# Redesigning a minibinder against an intein N-terminal splicing region

The target was the intein N-terminal splicing region from the FCB group.

Target sequence: MKKTLTLLILFIYTFSFAQDVKEEDQKVQTKMEQFVSQTGVIIKFTDTKLSNLKAGYIVAETRIRKLNSGDDVKYFYQIEKPGKYGSSTASVEYSDLLEVIKAFNSLKSEVDSDVSNNPDYLENKFITEDGFQLGYYVSKGKVKWYIKLEKYGSDKTLFIKDLESIDSSFAEAKSKIEELKG

Starting binder: LTPQEAENQDTLRQRAEEMEYYQIQIERIIKYELPSGSLEAPIELRQNIKSLVIVKREAVDLVEKILQ

All structures and effects on binding described here were computed predictions, not measurements.

## Round 1: Arg46Lys

In the starting design, which served as the first reference, Arg46 on the binder's second helix formed a salt bridge with target Asp20. With lysine in its place, the design ranked about the same, so arginine stayed. Lys46 only grazed target Gln19, while binder Glu17 gained a salt bridge to target Lys161.

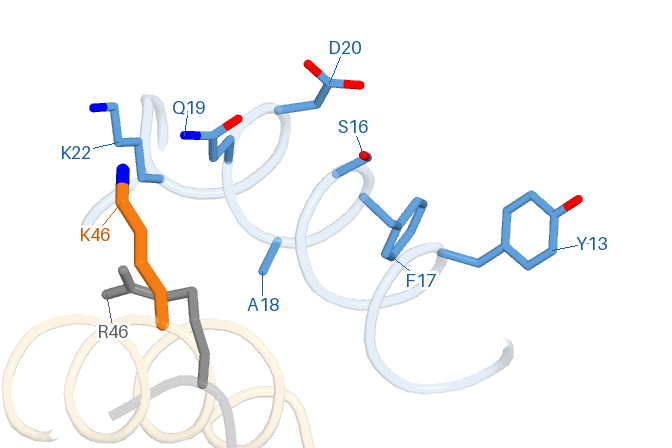
Arg46Lys near target Gln19 and Asp20, with the old side chain in gray, the new one in orange and target residues in blue. Throughout, dashed lines are the polar contacts of just the one model drawn; some don't hold up in repeat predictions, and the text doesn't count them.

## Round 2: Arg46Thr

The same arginine, paired with target Asp20, was replaced by small, neutral threonine. The ranking hardly moved, and the reference stood. Thr46 made no lasting contact with the target, which suggested that the salt bridge had contributed little.

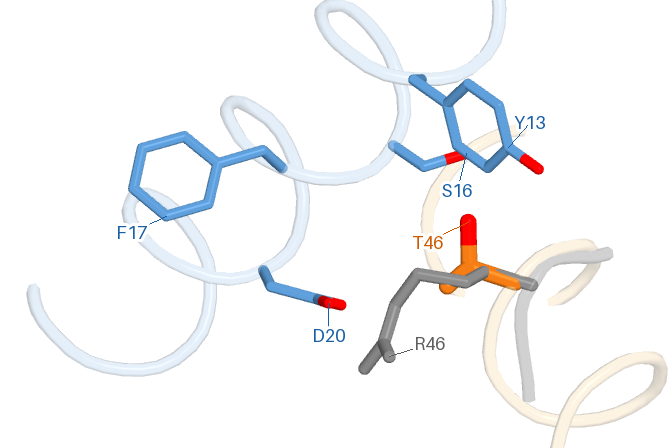
Arg46Thr near target Ser16, Phe17 and Asp20.

## Round 3: Tyr21Leu and Gln25Ile

On the binder's first helix, Tyr21 rested against target Tyr137 and Phe159, and Gln25 hydrogen-bonded to target Tyr121. They became leucine and isoleucine, respectively.

The variant was a far poorer predicted binder and was dropped. It could not be placed reliably on the target. Losing an aromatic ring and a polar amide may have spoiled the fit to this tyrosine-rich surface, but neither replacement could be blamed individually.

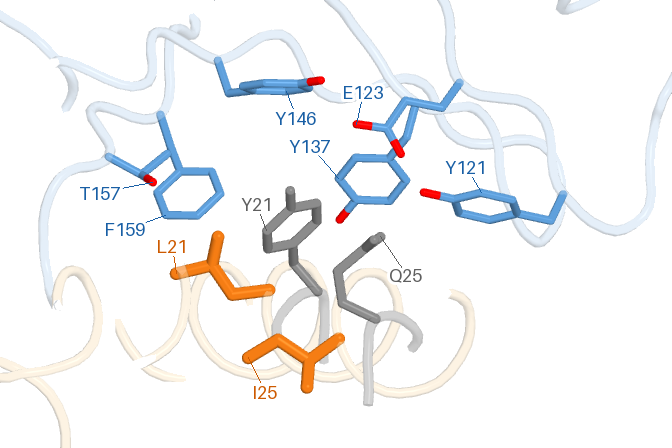
Tyr21Leu and Gln25Ile, overlaid on the reference's pose, with target Tyr121, Tyr137 and Phe159.

## Round 4: Gln47Asp

Binder Gln47, on the second helix, lay against Gly153 in a target loop. Changing it to aspartate gave a design that ranked better and became the reference.

Asp47 kept that contact and added a hydrogen bond to the glycine's backbone. Nearby, binder Ile43 settled against target Tyr152, and binder Lys50 against target Ser154. A short carboxylate is well suited to accepting a hydrogen bond from a backbone amide, and may have helped seat the loop along the helix.

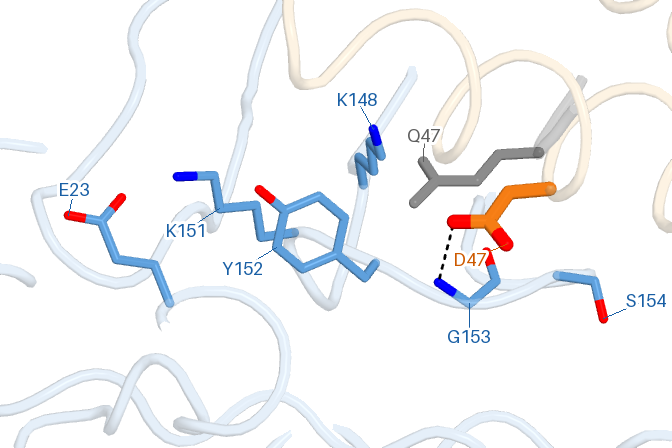
Gln47Asp beside target Tyr152, Gly153 and Ser154.

## Round 5: Ile43Val

Binder Ile43, now touching target Tyr152, was shortened by one carbon to valine. The variant ranked level with the reference and was not kept. Valine still reached the tyrosine, although binder Lys50 lost touch with target Ser154. The extra carbon appeared dispensable.

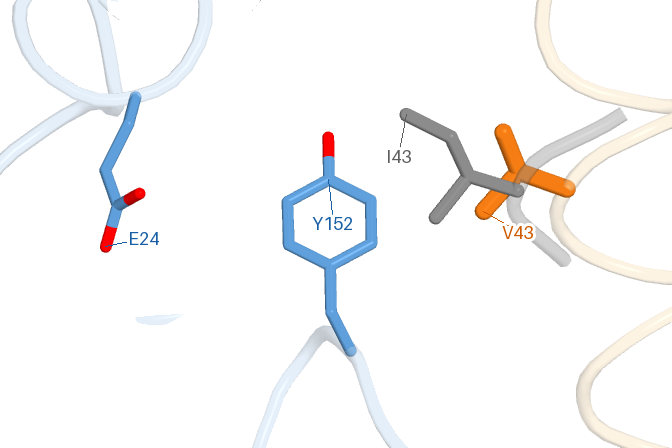
Ile43Val with target Glu24 and Tyr152.

## Round 6: Glu18Asn

Asparagine replaced Glu18 on the binder's first helix, a residue that hydrogen-bonded to target Tyr57 and lay against both that ring and target Phe159. The result was a better predicted binder, and it took over as the reference.

Asn18 retained the hydrogen bond and the contact with Phe159, and the binder shifted on the target. A neutral amide generally costs less to bury among aromatic rings than a charged carboxylate does. That may have explained the gain, though the shift made a single cause hard to identify.

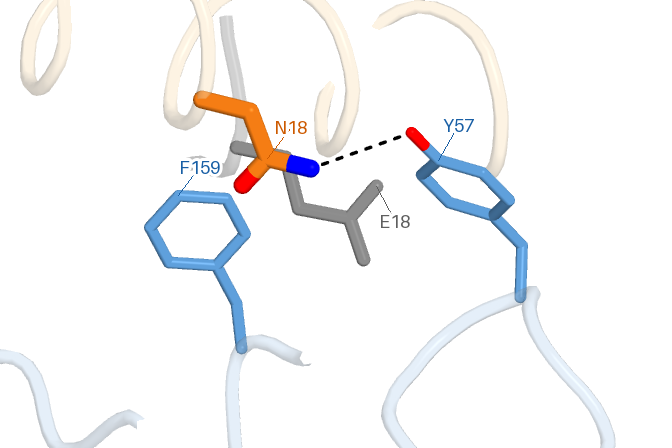
Glu18Asn with target Tyr57 and Phe159.

## Round 7: Lys50Glu

This replacement reversed the charge of binder Lys50, which leaned on target Ser154. Predicted binding was essentially unchanged, and lysine remained. Glu50 only brushed the serine, so neither the charge nor the contact seemed important.

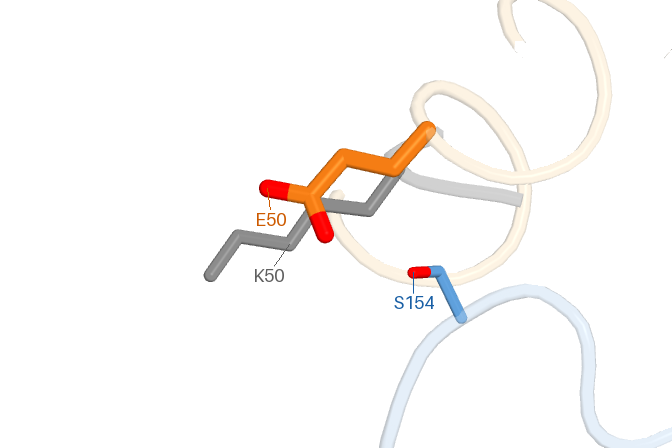
Lys50Glu beside target Ser154.

## Round 8: Ile54Asn

Ile54, on the binder's second helix, sat against target Tyr85 and Asp155 and was exchanged for polar asparagine. This design ranked worse and was set aside.

Asn54 kept both contacts and added a hydrogen bond to Asp155. Binder Arg57 and Glu58 came to rest on target Tyr85, but Arg57 left target Lys84, and binder Arg15 and Asn18 lost their hydrogen bonds to target Tyr57. The new bond probably could not make up for the reduced hydrophobic surface and those more distant losses.

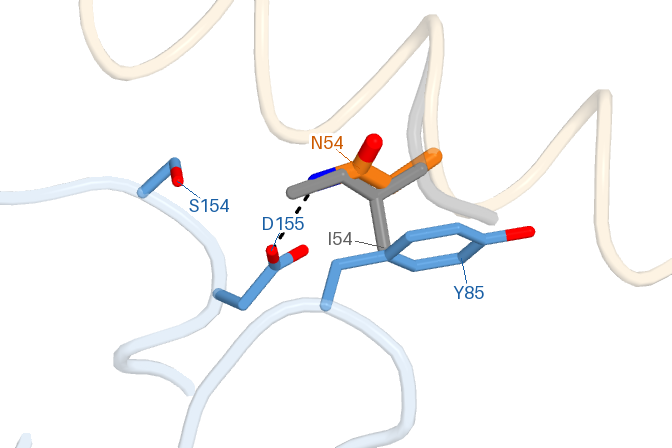
Ile54Asn with target Tyr85, Ser154 and Asp155.

## Round 9: Val55Leu and Arg57Glu

Two residues on the binder's second helix changed together. Val55, which had no consistent target contact, became leucine, and Arg57, which lay against target Lys84, became glutamate. The pair ranked better, and both were carried forward.

Leu55 only skimmed target Tyr57. Binder Glu57 touched target Lys84 and Tyr85, hydrogen-bonding to the latter. Binder Glu58 gained a hydrogen bond to the Lys84 backbone, while binder Asn18 lost its bond to target Tyr57. Removing a positive charge beside a lysine was a plausible benefit, but neither replacement was tested alone.

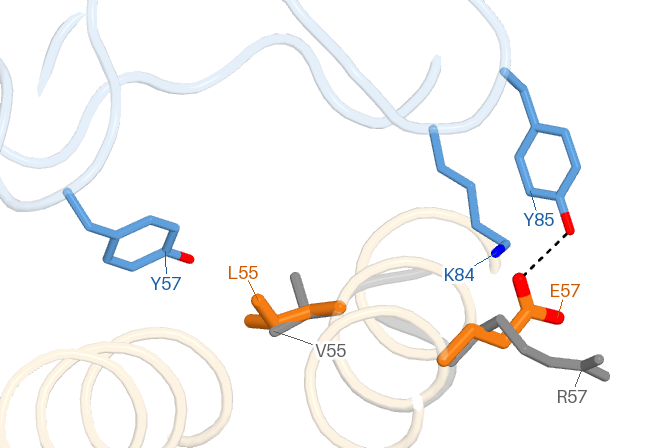
Val55Leu and Arg57Glu with target Tyr57, Lys84 and Tyr85.

## Round 10: Glu40Asp

Binder Glu40, in glancing contact with target Lys151 and Tyr152, was shortened to aspartate. The design ranked neither better nor worse, leaving the reference in place. Asp40 hydrogen-bonded to Tyr152, but a bond at the edge of an interface may offer little over one to water.

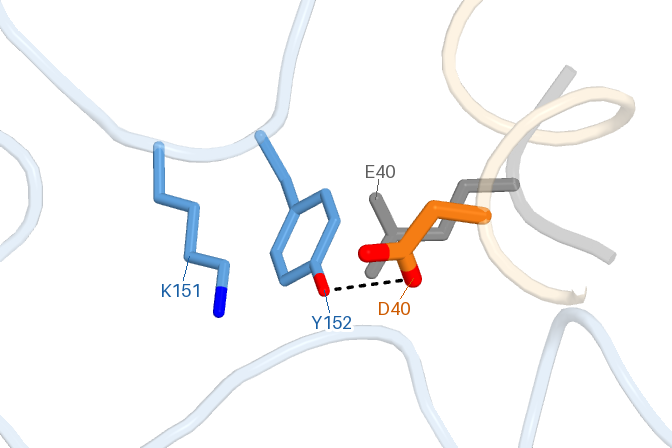
Glu40Asp near target Lys151 and Tyr152.

## Round 11: Arg15Met

Arg15, on the binder's first helix, lay along target Tyr57 and hydrogen-bonded to it. Methionine at this position made a better predicted binder, which became the reference.

Met15 still rested on the ring, without the hydrogen bond, and binder Ile24 gained contact with target Tyr137. Methionine's flexible, sulfur-containing side chain suits aromatic surfaces, and it probably covered the tyrosine without the cost of partly burying a charge.

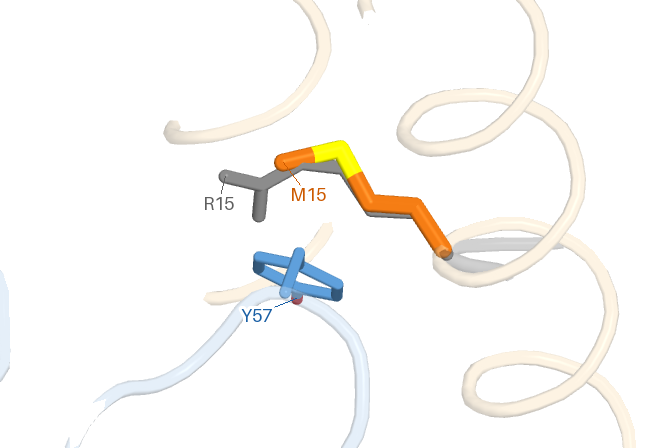
Arg15Met beside target Tyr57.

## Round 12: Arg13Leu and Met15Ala

Binder Arg13, which had no stable partner on the target, became leucine, while Met15, resting on target Tyr57, was cut back to alanine. The combination ranked far worse and was discarded.

No dependable bound arrangement emerged, so new contacts could not be assigned. Alanine was probably too small to cover the tyrosine, although an effect of Arg13Leu could not be excluded.

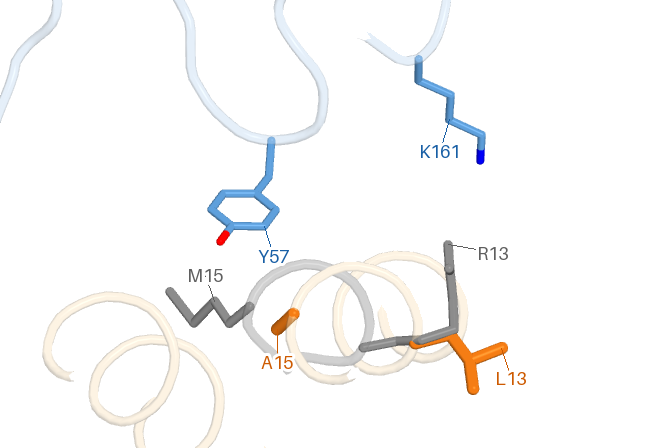
Arg13Leu and Met15Ala with target Tyr57 and Lys161.

## Round 13: Tyr21His

Histidine took the place of binder Tyr21, which touched target Tyr137 and Phe159 and by now hydrogen-bonded to target Lys148. The two designs ranked about equally, and tyrosine was retained.

His21 kept both aromatic neighbors and touched target Lys144, but lacked the hydrogen bond. Binder Glu17 lost its salt bridge to that lysine, and binder Ile24 parted from target Tyr121 and Tyr137. The tolerance of these losses hinted that a flat ring mattered more here than the hydroxyl.

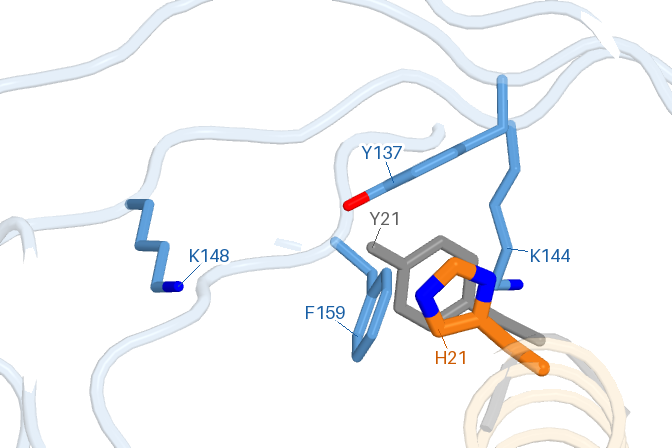
Tyr21His among target Tyr137, Lys144, Lys148 and Phe159.

## Round 14: Ile43Met

Binder Ile43, against target Tyr152, was replaced by the longer, unbranched methionine. This gave a comparable predicted binder and was not adopted. Met43 preserved the contact, while binder Glu17 lost its salt bridge to target Lys161. Together with the valine result, this suggested that several hydrophobic shapes could serve.

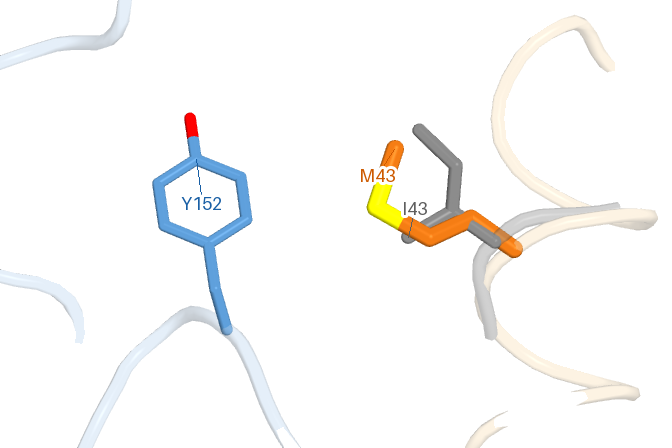
Ile43Met beside target Tyr152.

## Round 15: Glu40Asp

In the current reference, binder Glu40 formed a salt bridge with target Lys151, giving aspartate a different setting from round 10. The ranking again held steady, and glutamate stayed. Asp40 traded the bridge for a hydrogen bond to target Tyr152, apparently an even exchange.

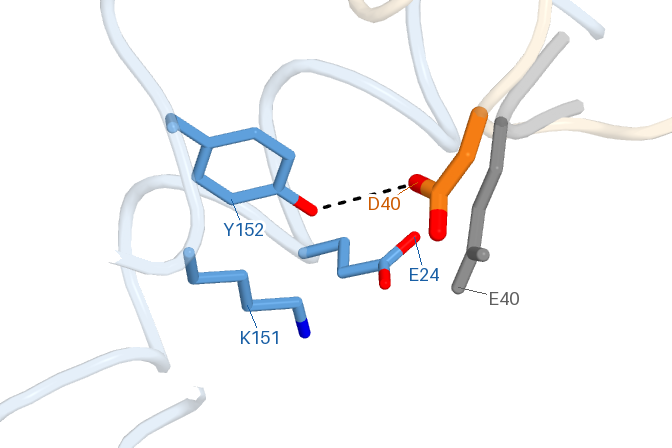
Glu40Asp with target Glu24, Lys151 and Tyr152.

## Round 16: Asp47Ser

Serine replaced binder Asp47, which touched target Gly153 and hydrogen-bonded to its backbone. The variant ranked much like the reference, which was kept.

Ser47 also bonded to that backbone, although binder Ile24 lost contact with target Tyr137, and binder Ile43 with target Tyr152. Aspartate's earlier advantage therefore seemed to come from a short side chain bonding to the loop, more than from its charge.

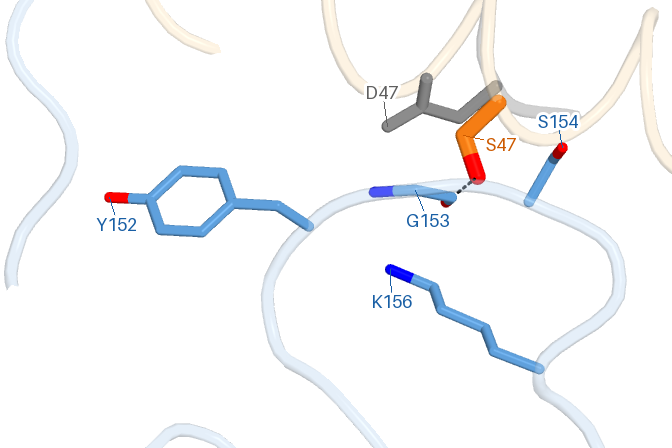
Asp47Ser near target Tyr152, Gly153 and Ser154.

## Round 17: Ile24Thr

Binder Ile24, which spanned target Tyr121 and Tyr137, became the smaller, more polar threonine. Little changed in the ranking, so isoleucine remained. Thr24 reached only Tyr121, implying that the contact with Tyr137 was a minor contribution.

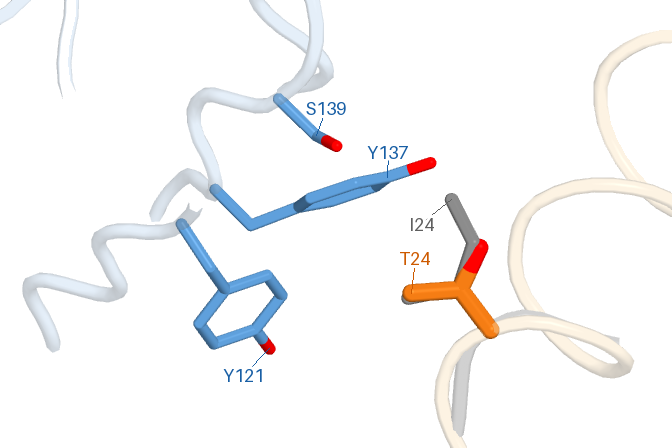
Ile24Thr with target Tyr121, Tyr137 and Ser139.

## Round 18: Gln25Lys

Binder Gln25, hydrogen-bonded to target Tyr121, was changed to lysine. As a predicted binder the variant was on a par with the reference, and it was not carried forward.

Lys25 formed a salt bridge with target Glu123 instead. Any benefit may have been offset elsewhere, as binder Glu17, Tyr21 and Ile24 lost their respective links to target Lys161, Lys148 and Tyr137.

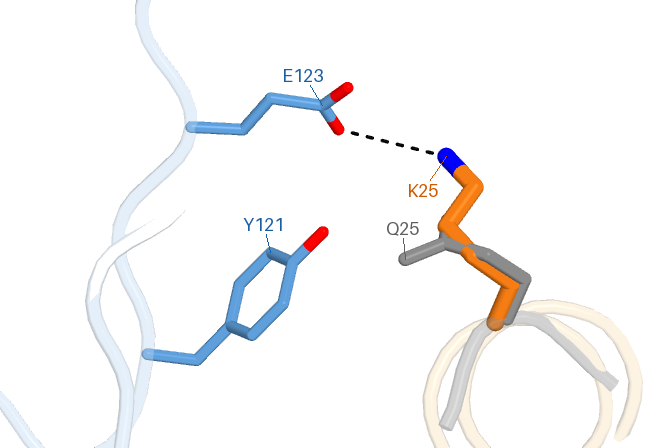
Gln25Lys with target Tyr121 and Glu123.

## The resulting design

The best design overall was the reference from round 11, carrying Arg15Met, Glu18Asn, Gln47Asp, Val55Leu and Arg57Glu. It ranked far better than the start, and its interface was predicted with confidence.

Final binder: LTPQEAENQDTLRQMAENMEYYQIQIERIIKYELPSGSLEAPIELRDNIKSLVILKEEAVDLVEKILQ

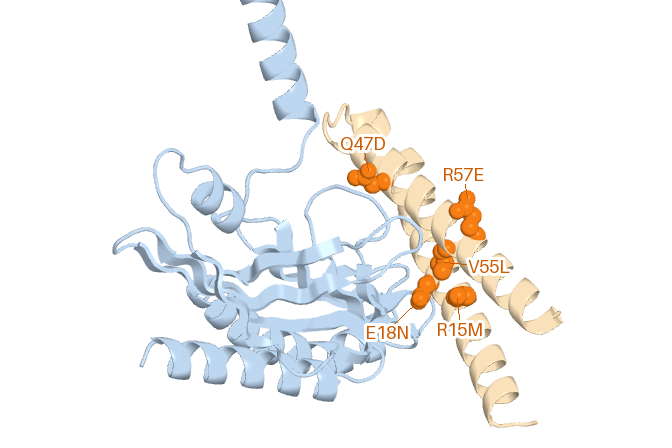
The whole final complex, with the target in pale blue, the binder in pale orange and side chains that differ from the start as orange spheres.

## What the predictions favored

On the binder's first helix, the predictions favored uncharged side chains over the target's aromatic rings. Methionine suited position 15, joining binder Thr11 and Gln14 around target Tyr57. Asparagine suited position 18, where it touched target Phe159 and ultimately hydrogen-bonded to target Lys144. At position 21, either tyrosine or histidine supplied a ring against target Tyr137 and Phe159.

On the second helix, which met the target's loops, they favored a short hydrogen-bonding residue at position 47 for the backbone of target Gly153, and hydrophobic isoleucine at 54 against target Tyr85. The best design also surrounded target Lys84 with acidic binder residues Glu57, Glu58 and Asp61, though Glu57 was only tested alongside Leu55.

Binder positions 24, 25, 40, 43, 46 and 50 tolerated the single replacements tried, and a new hydrogen bond or salt bridge did not guarantee a better rank. The predictions argued against polar asparagine at 54, and most strongly against the paired replacements that removed the ring at 21 along with the amide at 25, or the long side chain at 15 along with the arginine at 13.